Scientist: The target is S-protein homolog 6 from Arabidopsis thaliana: LQHDGKVFPMKGPLTRVVIYNDNDYLLGVHCKSRDDDHGFHILQKGGLYGWMFYVNFMNSTLYFCGFSQEQVKKGVFDIYKAVRDSSRCRNCTWEAKEDGIYGYGEIPKKNPLFYKWLM

The starting antibody Fv, numbered sequentially along each chain, is: VH: QVQLVQSGAEVKKPGASVKVSCKASGYTFTYYSMNWMRQAPGQGLEWMGWIYIPIDKATYADKFQGRVTFTLDTSISTAYMELSRLRSDDTAVYYCARLYTPVLLEEDEEDIWGQGTLVTVSS VL: DVVMTQSPLSLPVTLGQPASISCRSSQSLLDSSGYNDLHWYLQKPGQSPQLLIYLASNRASGVPDRFSGSGSGTDFTLKISRVEAEDVGVYYCMQSLFLPYTFGQGTKLEIK

Co-folded model of the target and the binder:
């Protein structure tokens, strides 16, 4: 169940990760970390799936996600990796487009394309 | 205090356009979606679509595709809905809202609704 | 589009008595995480809708415990254990699993 998205002063900032499907097809998404398995989700065009967490102070937080179109795998990618992402975003949006996955945050990269689809 | 404040009532003729504003305060505007709904007099609520603000991407209900545009001015925490080629059956109260969105981890269970903007379309 | 059907559409109730509103969806609202993406709203006269119940059974902040939600899949119920004057208005169920989001027709609760 849900808690509010408020920042807790005694902890590191609350991090939000969102995956947005900008493709005209249904996108399957399955995200995991060491401690969590979020299950399989299907996103319509314009649909999104997200979650929130505190980055551990050891900077070791990792979420990886498998992506598919009609059960055909399109790739497995690190969607949140604290060593890469903790300095770049607290509201980390990933836009799935036809050519790959674009990453956005409060400190944007010049080229937001992080991953090309593997197929 | 978290709130959404909408622009005032409008009277339009068929064929015109209307643009309704929705100004957010009390929360980080750029973290969320903004939803738009409408309610014709004496009728129920109808979802028109949303804009996912962090990447400025709009999704429209098929019924409104081609006539509605959602836009943003993030410098003043304001969302806009523009509806074109108005017909008399577009007469309604238009609402903006930050709707509850379930996520796997801790998130606030609150909705935030604007006060509504009456748009009347008459010849 | 997912059709949300409420009954009754008009609900006159004596103060202090229980009330029950049914909502049925044309498709299952059980998502892959195990939540029912069904929500209840109250629109009091002259006001914007306000969230009462989220994910079928959870009370929103500040909502009195006389309100409860139940159900799963396609059939959902909102109950008010003892109706008070401030409960007057139109109740809507809404689903958020499928795009477009869709609302029920509304149930107008009145004190008789």
């Amino acid at each position: 169940l849900q808690h509010d998205g408020k920042v807790f002063p005694m902890k590191g900032p609350l991090t939000r990760v969102v995956i947005y499907n900008d493709n005209d097809y249904l996108l399957g998404v399955h995200c995991k970390s060491r401690d969590d398995d979020h299950g399989f989700h299907i996103l319509q065009k314009g649909g999104l799936y997200g979650w929130m967490f505190y980055v551990n102070f050891m900077n070791s937080t990792l979420y990886f996600c498998g992506f598919s179109q009609e059960q055909v795998k399109k790739g497995v990618f690190d969607i949140y990796k604290a060593v890469r992402d903790s300095s770049r975003c607290r509201n980390c949006t990933w836009e799935a487009k036809e050519d790959g996955i674009y990453g956005y945050g409060e400190i944007p990269k010049k080229n937001p394309l992080f991953y090309k689809w593997l197929m | 205090q978290v709130q959404l404040v909408q622009s005032g009532a409008e009277v339009k003729k068929p064929g015109a356009s209307v643009k309704v504003s929705c100004k957010a305060s009390g929360y980080t505007f750029t973290y969320y979606s903004m939803n738009w709904m409408r309610q014709a007099p004496g009728q129920g609520l109808e979802w028109m679509g949303w804009i996912y603000i962090p990447i400025d991407k709009a999704t429209y209900a098929d019924k409104f595709q081609g006539r509605v545009t959602f836009t943003l001015d993030t410098s003043i925490s304001t969302a806009y809905m523009e509806l074109s080629r108005l017909r008399s059956d577009d007469t309604a109260v238009y609402y903006c809202a930050r709707l509850y969105t379930p996520v796997l981890l801790e998130e606030d269970e609150e909705d935030i609704w604007g006060q509504g903007t009456l748009v009347t379309v008459s010849s | 589009d997912v059709v949300m059907t409420q009954s009754p559409l008009s609900l006159p109730v004596t103060l202090g008595q229980p009330a029950s509103i049914s909502c049925r969806s044309s498709q299952s609202l059980l998502d892959s995480s195990g939540y029912n993406d069904l929500h209840w709203y109250l629109q009091k006269p002259g006001q914007s809708p306000q969230l009462l119940i989220y994910l079928a059974s959870n009370r929103a902040s500040g909502v009195p415990d006389r309100f409860s939600g139940s159900g799963s899949g396609t059939d959902f119920t909102l109950k008010i254990s003892r109706v008070e004057a401030e409960d007057v208005g139109v109740y809507y169920c809404m689903q958020s699993l499928f795009l477009p989001y869709t609302f029920g027709q509304g149930t107008k609760l009145e004190i008789k």

Colleague: All structures and outcomes here are computed predictions, with nothing measured in a lab.

Scientist: Should heavy-chain p.Tyr31Gly, p.Tyr100Asp and p.Glu106Ser together be considered a gain-of-binding variant?

Colleague: Yes, it gains predicted binding and becomes the current lead. Heavy-chain position 31 gives up its hydrogen bond to target Glu106, but heavy-chain Tyr32 now lies against target Arg16 and hydrogen-bonds to it. Heavy-chain positions 100 and 106 make little contact before or after, and no single edit can take the credit.

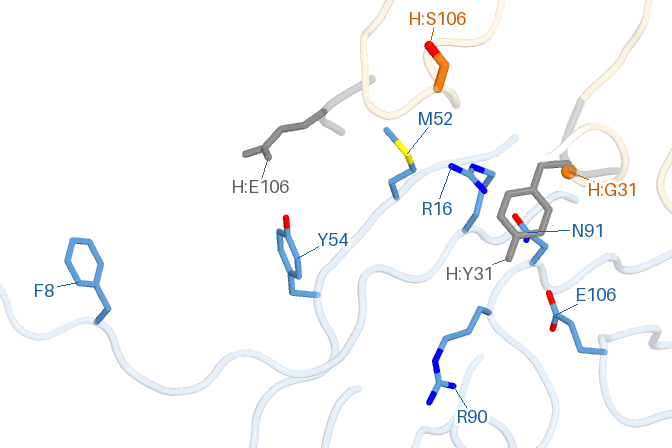
Heavy-chain p.Tyr31Gly and p.Glu106Ser, old side chains gray and new ones orange, with target Arg16, Met52, Asn91 and Glu106 in blue. Here and below, any dashes link polar atoms that lie close in one sampled model; the description keeps to bonds found in a majority of the models.

Scientist: What happens to binding with heavy-chain p.Asp100Phe and p.Ser106Asp plus light-chain p.Leu99Phe?

Colleague: It is predicted to deteriorate, so the current lead stays. Light-chain Phe99 spreads across target Gln44, Gly46 and Gly47 but lacks leucine's backbone hydrogen bond to Gln44. Heavy-chain Tyr32 and light-chain Ser33 also lose hydrogen bonds, which may outweigh the added packing.

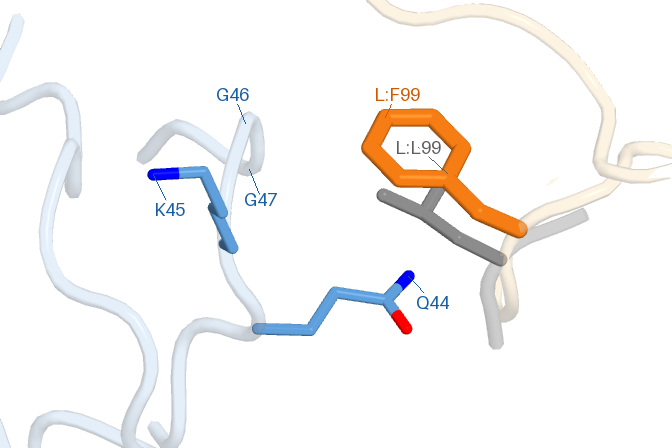
Light-chain p.Leu99Phe beside target Gln44, Gly46 and Gly47.

Scientist: Assume heavy-chain p.Gly31Tyr and p.Leu105Ala are introduced with light-chain p.Ser33Asp and p.Leu99Phe. Is binding predicted to drop?

Colleague: Yes, it's predicted to drop. Heavy-chain Ala105 touches target Met52 but lacks leucine's contacts with Arg16, Gly50 and Trp51. Light-chain Asp33 only grazes target His38 and His41, where serine makes hydrogen bonds. Either loss could contribute.

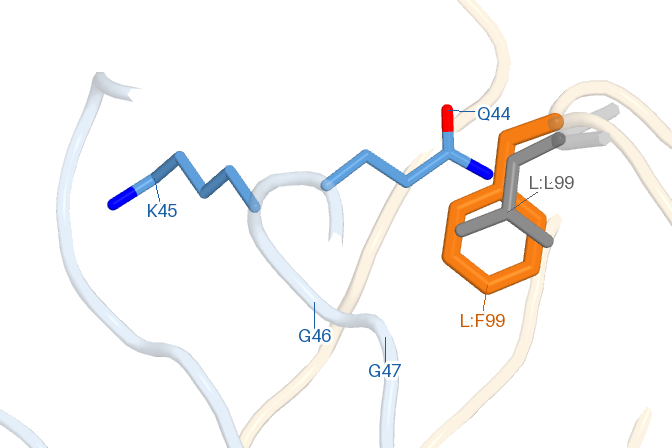
Light-chain p.Leu99Phe with target residues Gln44 through Gly47.

Scientist: Do heavy-chain p.Gly31Tyr, p.Leu104Phe and p.Leu105Ala with light-chain p.Leu99Phe improve or worsen binding?

Colleague: They improve predicted binding, and all four enter the current lead. Where heavy-chain Leu104 only brushes target Met52, phenylalanine covers Val18, Gly50, Trp51 and Met52. The binder shifts, and light-chain Ser33 hydrogen-bonds to target Phe40's backbone. A broad ring plausibly suits those hydrophobic strands, though this design differs from the previous trial both in gaining Phe104 and in keeping Ser33.

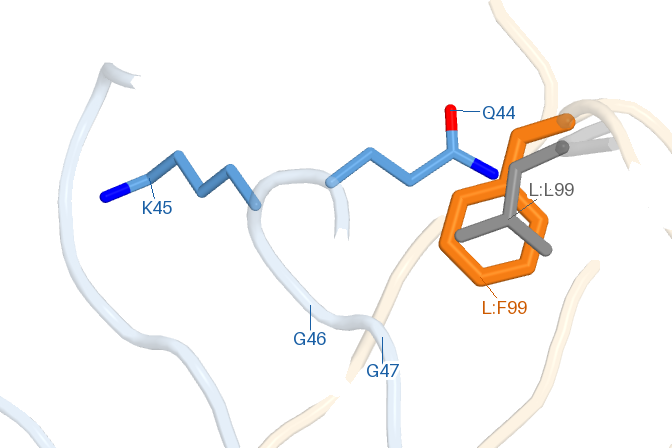
Target Gln44, Lys45, Gly46 and Gly47 around light-chain p.Leu99Phe.

Scientist: Do heavy-chain p.Tyr52Phe, p.Val103Phe and p.Phe104Leu with light-chain p.Ser33Asn make a gain-of-binding variant?

Colleague: No, the predicted loss is large. Without its hydroxyl, heavy-chain position 52 keeps its packing but cannot hydrogen-bond to target Thr93. Heavy-chain Phe103 loses the backbone pairing with target Gly50, and heavy-chain Leu104 covers less of that strand. Light-chain Asn33 holds target His41 but releases Phe40.

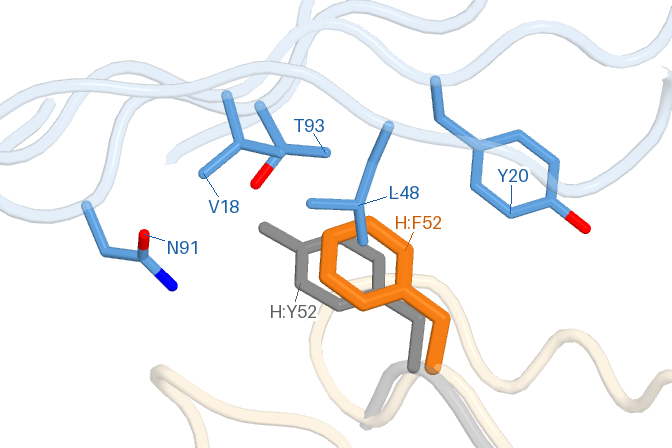
Heavy-chain p.Tyr52Phe among target Val18, Tyr20, Leu48 and Thr93.

Scientist: What happens when the binder carries heavy-chain p.Tyr31Thr and p.Glu107Gln?

Colleague: Predicted binding deteriorates slightly. Threonine still rests against target Arg16 and Asn91 but seems too short to reach target Glu106, tyrosine's hydrogen-bond partner. Heavy-chain position 107 makes no lasting contact either way.

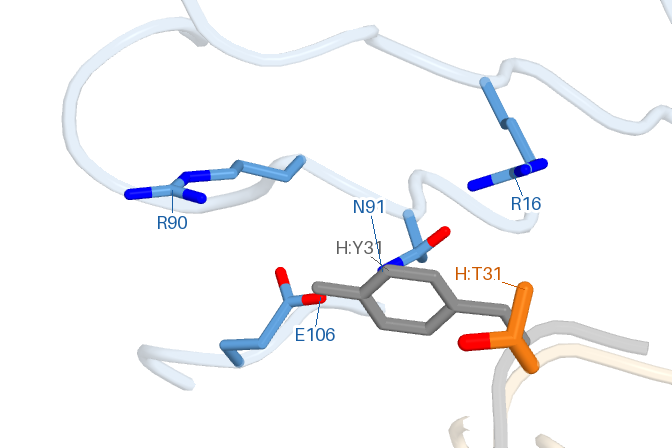
Heavy-chain p.Tyr31Thr with target Arg16, Asn91 and Glu106.

Scientist: Assume heavy-chain p.Phe104Leu and light-chain p.Phe99Leu go in. Does binding drop?

Colleague: Yes, it's predicted to drop. Heavy-chain Leu104 picks up target Arg16 but leaves Val18, Trp51 and Met52. Light-chain Leu99 regains the backbone bond to target Gln44 but leaves Gly46 and Gly47. New hydrogen bonds apparently don't repay the lost aromatic packing.

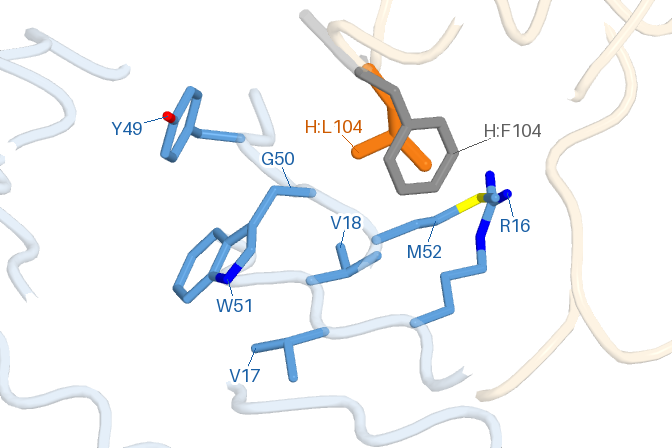
Heavy-chain p.Phe104Leu with target Arg16, Val18, Gly50, Trp51 and Met52.

Scientist: Can you tell me whether heavy-chain p.Asp56Asn, p.Asp100Phe and p.Ser106Asp with light-chain p.Asp37Leu improve or worsen binding?

Colleague: Neither; the prediction looks neutral, and the current lead stays. Only heavy-chain Asp106 settles against the target, at Met52. The other edited positions have no stable contact, which may be why such different chemistry is tolerated.

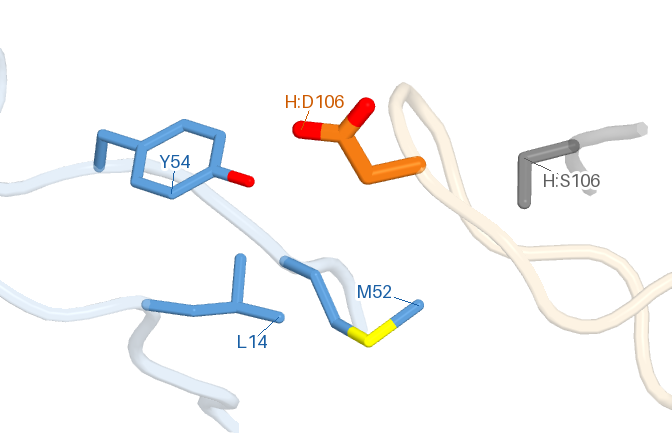
Heavy-chain p.Ser106Asp near target Leu14, Met52 and Tyr54, with the old binder overlaid on the new pose.

Scientist: Should heavy-chain p.Val103Gly with light-chain p.Phe99Leu count as a gain of binding?

Colleague: No, predicted binding falls sharply. Heavy-chain Gly103 keeps the backbone bond to target Gly50 but has no side chain to rest on Leu48, and it may loosen the binder's loop. Light-chain Leu99 again gives up target Gly46 and Gly47.

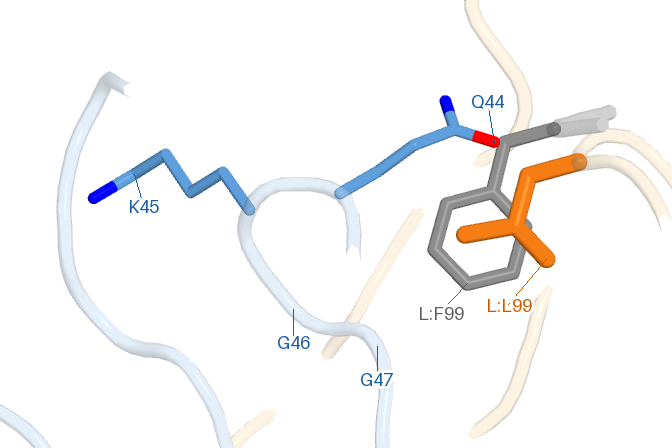
Light-chain p.Phe99Leu beside target Gln44, Gly46 and Gly47.

Scientist: What happens with heavy-chain p.Ser106Val and light-chain p.Phe99Leu?

Colleague: Binding is expected to deteriorate. Heavy-chain Val106 adds hydrophobic contact with target Met52, but the light chain loses its ring over target Gly46 and Gly47 and a hydrogen bond to Phe40. Glycines leave the backbone exposed, and a flat ring may cover it better than branched leucine does.

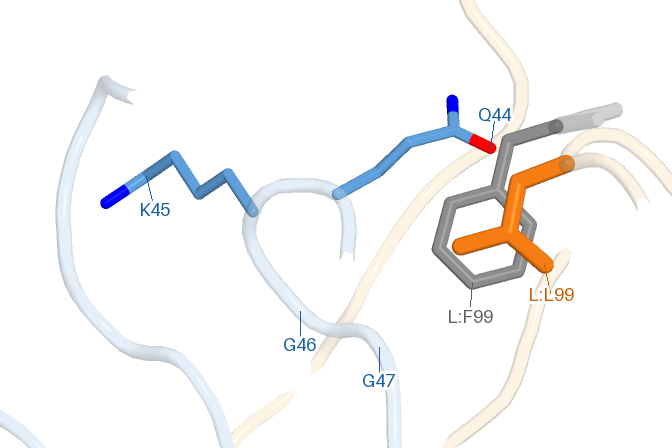
Light-chain p.Phe99Leu with target residues Gln44 through Gly47.

Scientist: Suppose heavy-chain p.Ile55His and p.Phe104Met accompany light-chain p.Phe99Leu. Is binding predicted to drop?

Colleague: Yes, a steep drop is predicted. In the current lead, heavy-chain Ile55 nestles among target Tyr20, Thr93, Glu95 and Tyr104. Polar histidine may fit poorly there, and two contacting rings disappear as well. The binder's placement is too uncertain for new contacts to explain the result.

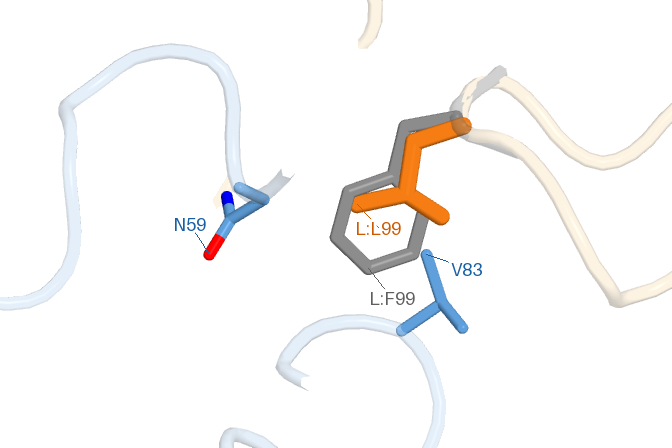
Light-chain p.Phe99Leu near target Asn59 and Val83, with the old binder overlaid on the new pose.

Scientist: Does heavy-chain p.Glu107Asp with light-chain p.Phe99Leu improve or worsen binding?

Colleague: It worsens predicted binding. Neither acid at heavy-chain position 107 holds the target, so suspicion falls on the light chain's lost packing against target Gly46 and Gly47. It also sheds some contact with target Phe40. Still, the leucine edit is not isolated.

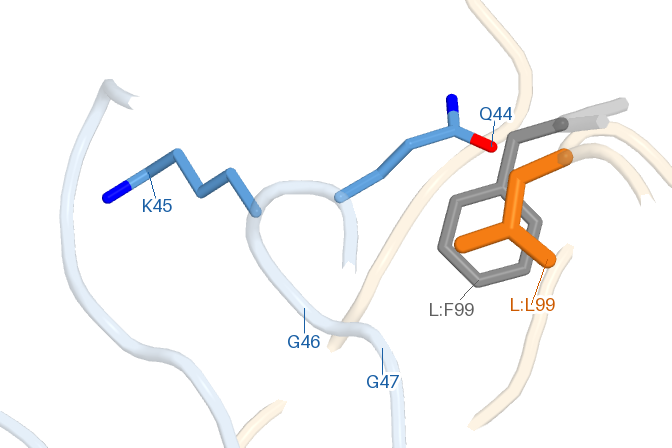
Target Gln44, Gly46 and Gly47 around light-chain p.Phe99Leu.

Scientist: Are heavy-chain p.Val103Gln, p.Phe104Thr and p.Glu107Tyr with light-chain p.Ser33Met a gain-of-binding combination?

Colleague: No, they lose predicted binding. Heavy-chain Gln103 no longer pairs with target Gly50's backbone, and heavy-chain Thr104 trades the ring's broad coverage for target Leu48 alone. Polar side chains may suit this greasy patch poorly. Light-chain Met33 lies against target His38, Gly39 and His41 without serine's hydrogen bonds.

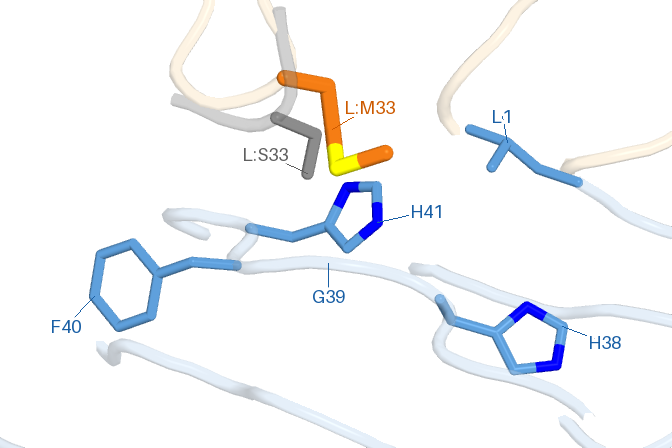
Light-chain p.Ser33Met with target His38, Gly39, Phe40 and His41.

Scientist: What happens with heavy-chain p.Thr101Asp plus light-chain p.Ser32Gly, p.Ser33Asp and p.Asp37Leu?

Colleague: Predicted binding deteriorates badly. Both light-chain serines lose their hydrogen bonds to target Phe40's backbone, although the new aspartate keeps one to His41. Heavy-chain Asp101 also brings a charge near hydrophobic target Leu48, which may add to the cost.

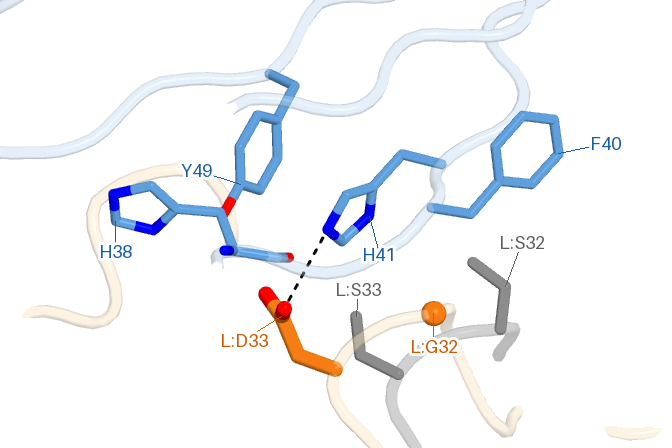
Light-chain p.Ser33Asp and p.Ser32Gly near target His38, Phe40 and His41, with the old binder overlaid on the new pose.

Scientist: Assume heavy-chain p.Tyr31Asp, p.Val103Phe and p.Glu107Asp join light-chain p.Phe98Gln. Does binding drop?

Colleague: Yes, it's expected to drop. Heavy-chain Asp31 hydrogen-bonds to target Asn91 but sits near target Glu106, probably replacing tyrosine's attraction with repulsion. Heavy-chain Phe103 again loses the backbone pairing with target Gly50. Light-chain position 98 only skims target Gln44 either way.

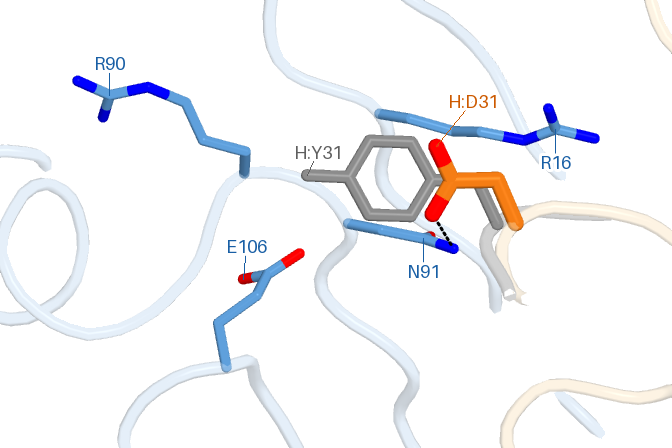
Heavy-chain p.Tyr31Asp with target Arg16, Asn91 and Glu106.

Scientist: Do heavy-chain p.Val103Met, p.Phe104Ile and p.Glu107Asp improve or worsen binding?

Colleague: They worsen modelled binding. Heavy-chain Met103 rests against target Gly50 and Trp51 without valine's backbone bond. Heavy-chain Ile104 leaves the ring's patch for target His38, His41 and Tyr49. Hydrophobicity alone seems insufficient, and shape probably matters too.

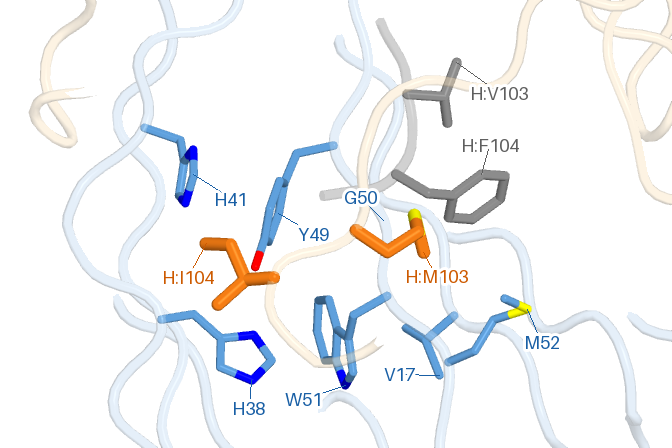
Heavy-chain p.Phe104Ile and p.Val103Met near target His38, His41, Tyr49, Gly50 and Trp51, with the old binder overlaid on the new pose.

Scientist: Should heavy-chain p.Pro102Lys with light-chain p.Ser32Gly be considered a gain-of-binding variant?

Colleague: Yes, it gains predicted binding, and both edits enter the current lead. Where proline only grazes target Leu48, heavy-chain Lys102 lies against it and pairs backbones with target Gly50. Proline lacks a backbone NH, so replacing it may ease strand pairing. Light-chain Gly32 gives up hydrogen bonds to target Phe40 and Ile42, while light-chain Ser33 gains one to target His38. The edits' contributions can't be separated.

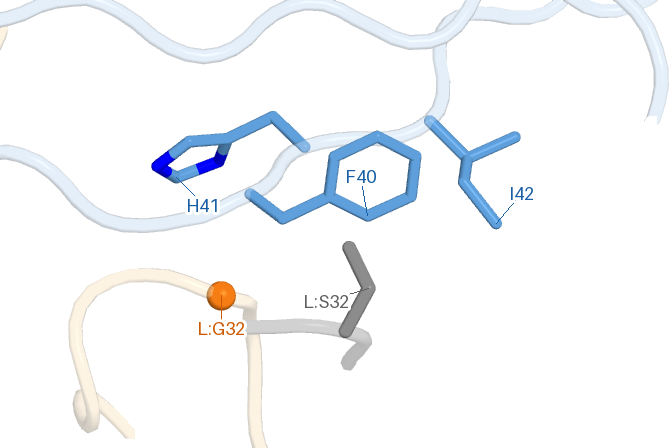
Light-chain p.Ser32Gly with target Phe40, His41 and Ile42.

Scientist: What happens with heavy-chain p.Ile55Trp and light-chain p.Gly32Leu and p.Phe98Thr?

Colleague: Predicted binding deteriorates greatly. Tryptophan may be too bulky for isoleucine's place by target Tyr20 and Tyr104, and leucine could crowd target Phe40 and His41. No reliable arrangement emerges, so contacts can't confirm either idea.

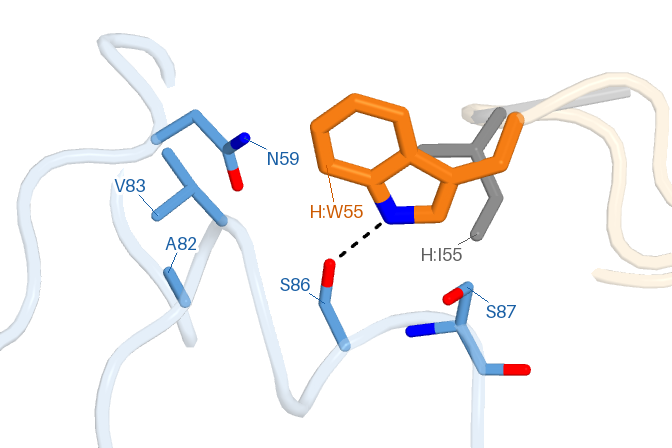
Heavy-chain p.Ile55Trp near target Asn59, Val83 and Ser86, with the old binder overlaid on the new pose.

Scientist: Which design is best overall?

Colleague: The current lead, with heavy-chain p.Tyr100Asp, p.Pro102Lys, p.Leu104Phe, p.Leu105Ala and p.Glu106Ser and light-chain p.Ser32Gly and p.Leu99Phe. It is predicted to bind far better than the start, with a confidently modelled interface: VH: QVQLVQSGAEVKKPGASVKVSCKASGYTFTYYSMNWMRQAPGQGLEWMGWIYIPIDKATYADKFQGRVTFTLDTSISTAYMELSRLRSDDTAVYYCARLDTKVFASEDEEDIWGQGTLVTVSS VL: DVVMTQSPLSLPVTLGQPASISCRSSQSLLDGSGYNDLHWYLQKPGQSPQLLIYLASNRASGVPDRFSGSGSGTDFTLKISRVEAEDVGVYYCMQSLFFPYTFGQGTKLEIK

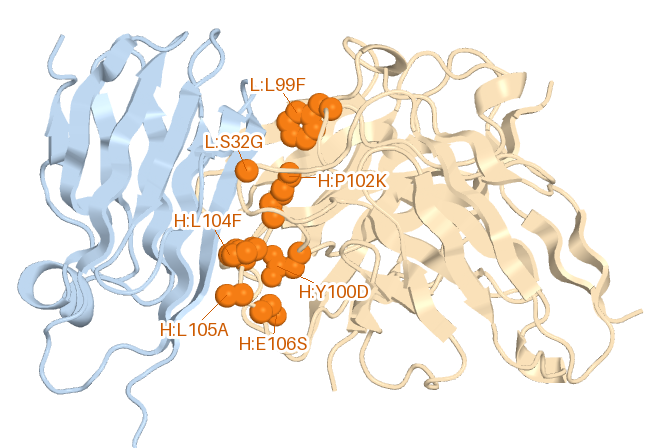
The final complex, target pale blue and binder pale orange, with side chains that differ from the start as orange spheres.

Scientist: What does this target want from a binder?

Colleague: The predictions favor a heavy-chain loop that pairs backbones with target Gly50 and Met52 and covers the surrounding hydrophobic strand, using Lys102, compact Val103 and aromatic Phe104. Heavy-chain Tyr31 and Tyr52 supply rings and hydrogen bonds to target Glu106 and Thr93, while heavy-chain Trp50 and Ile55 cover target Leu48 and Tyr20. Charges complement each other, with heavy-chain Lys57 meeting target Asp22 and Glu95, and heavy-chain Asp100 now meeting target Arg16.

On the light chain, they favor small, hydrogen-bonding Ser33 and, alongside heavy-chain Phe104, a flat Phe99 over target Gly46 and Gly47. Although the edits come in groups, the predictions argue against removing either phenylalanine, replacing heavy-chain Val103 or Ile55, enlarging light-chain Ser33, or placing an acid beside target Glu106.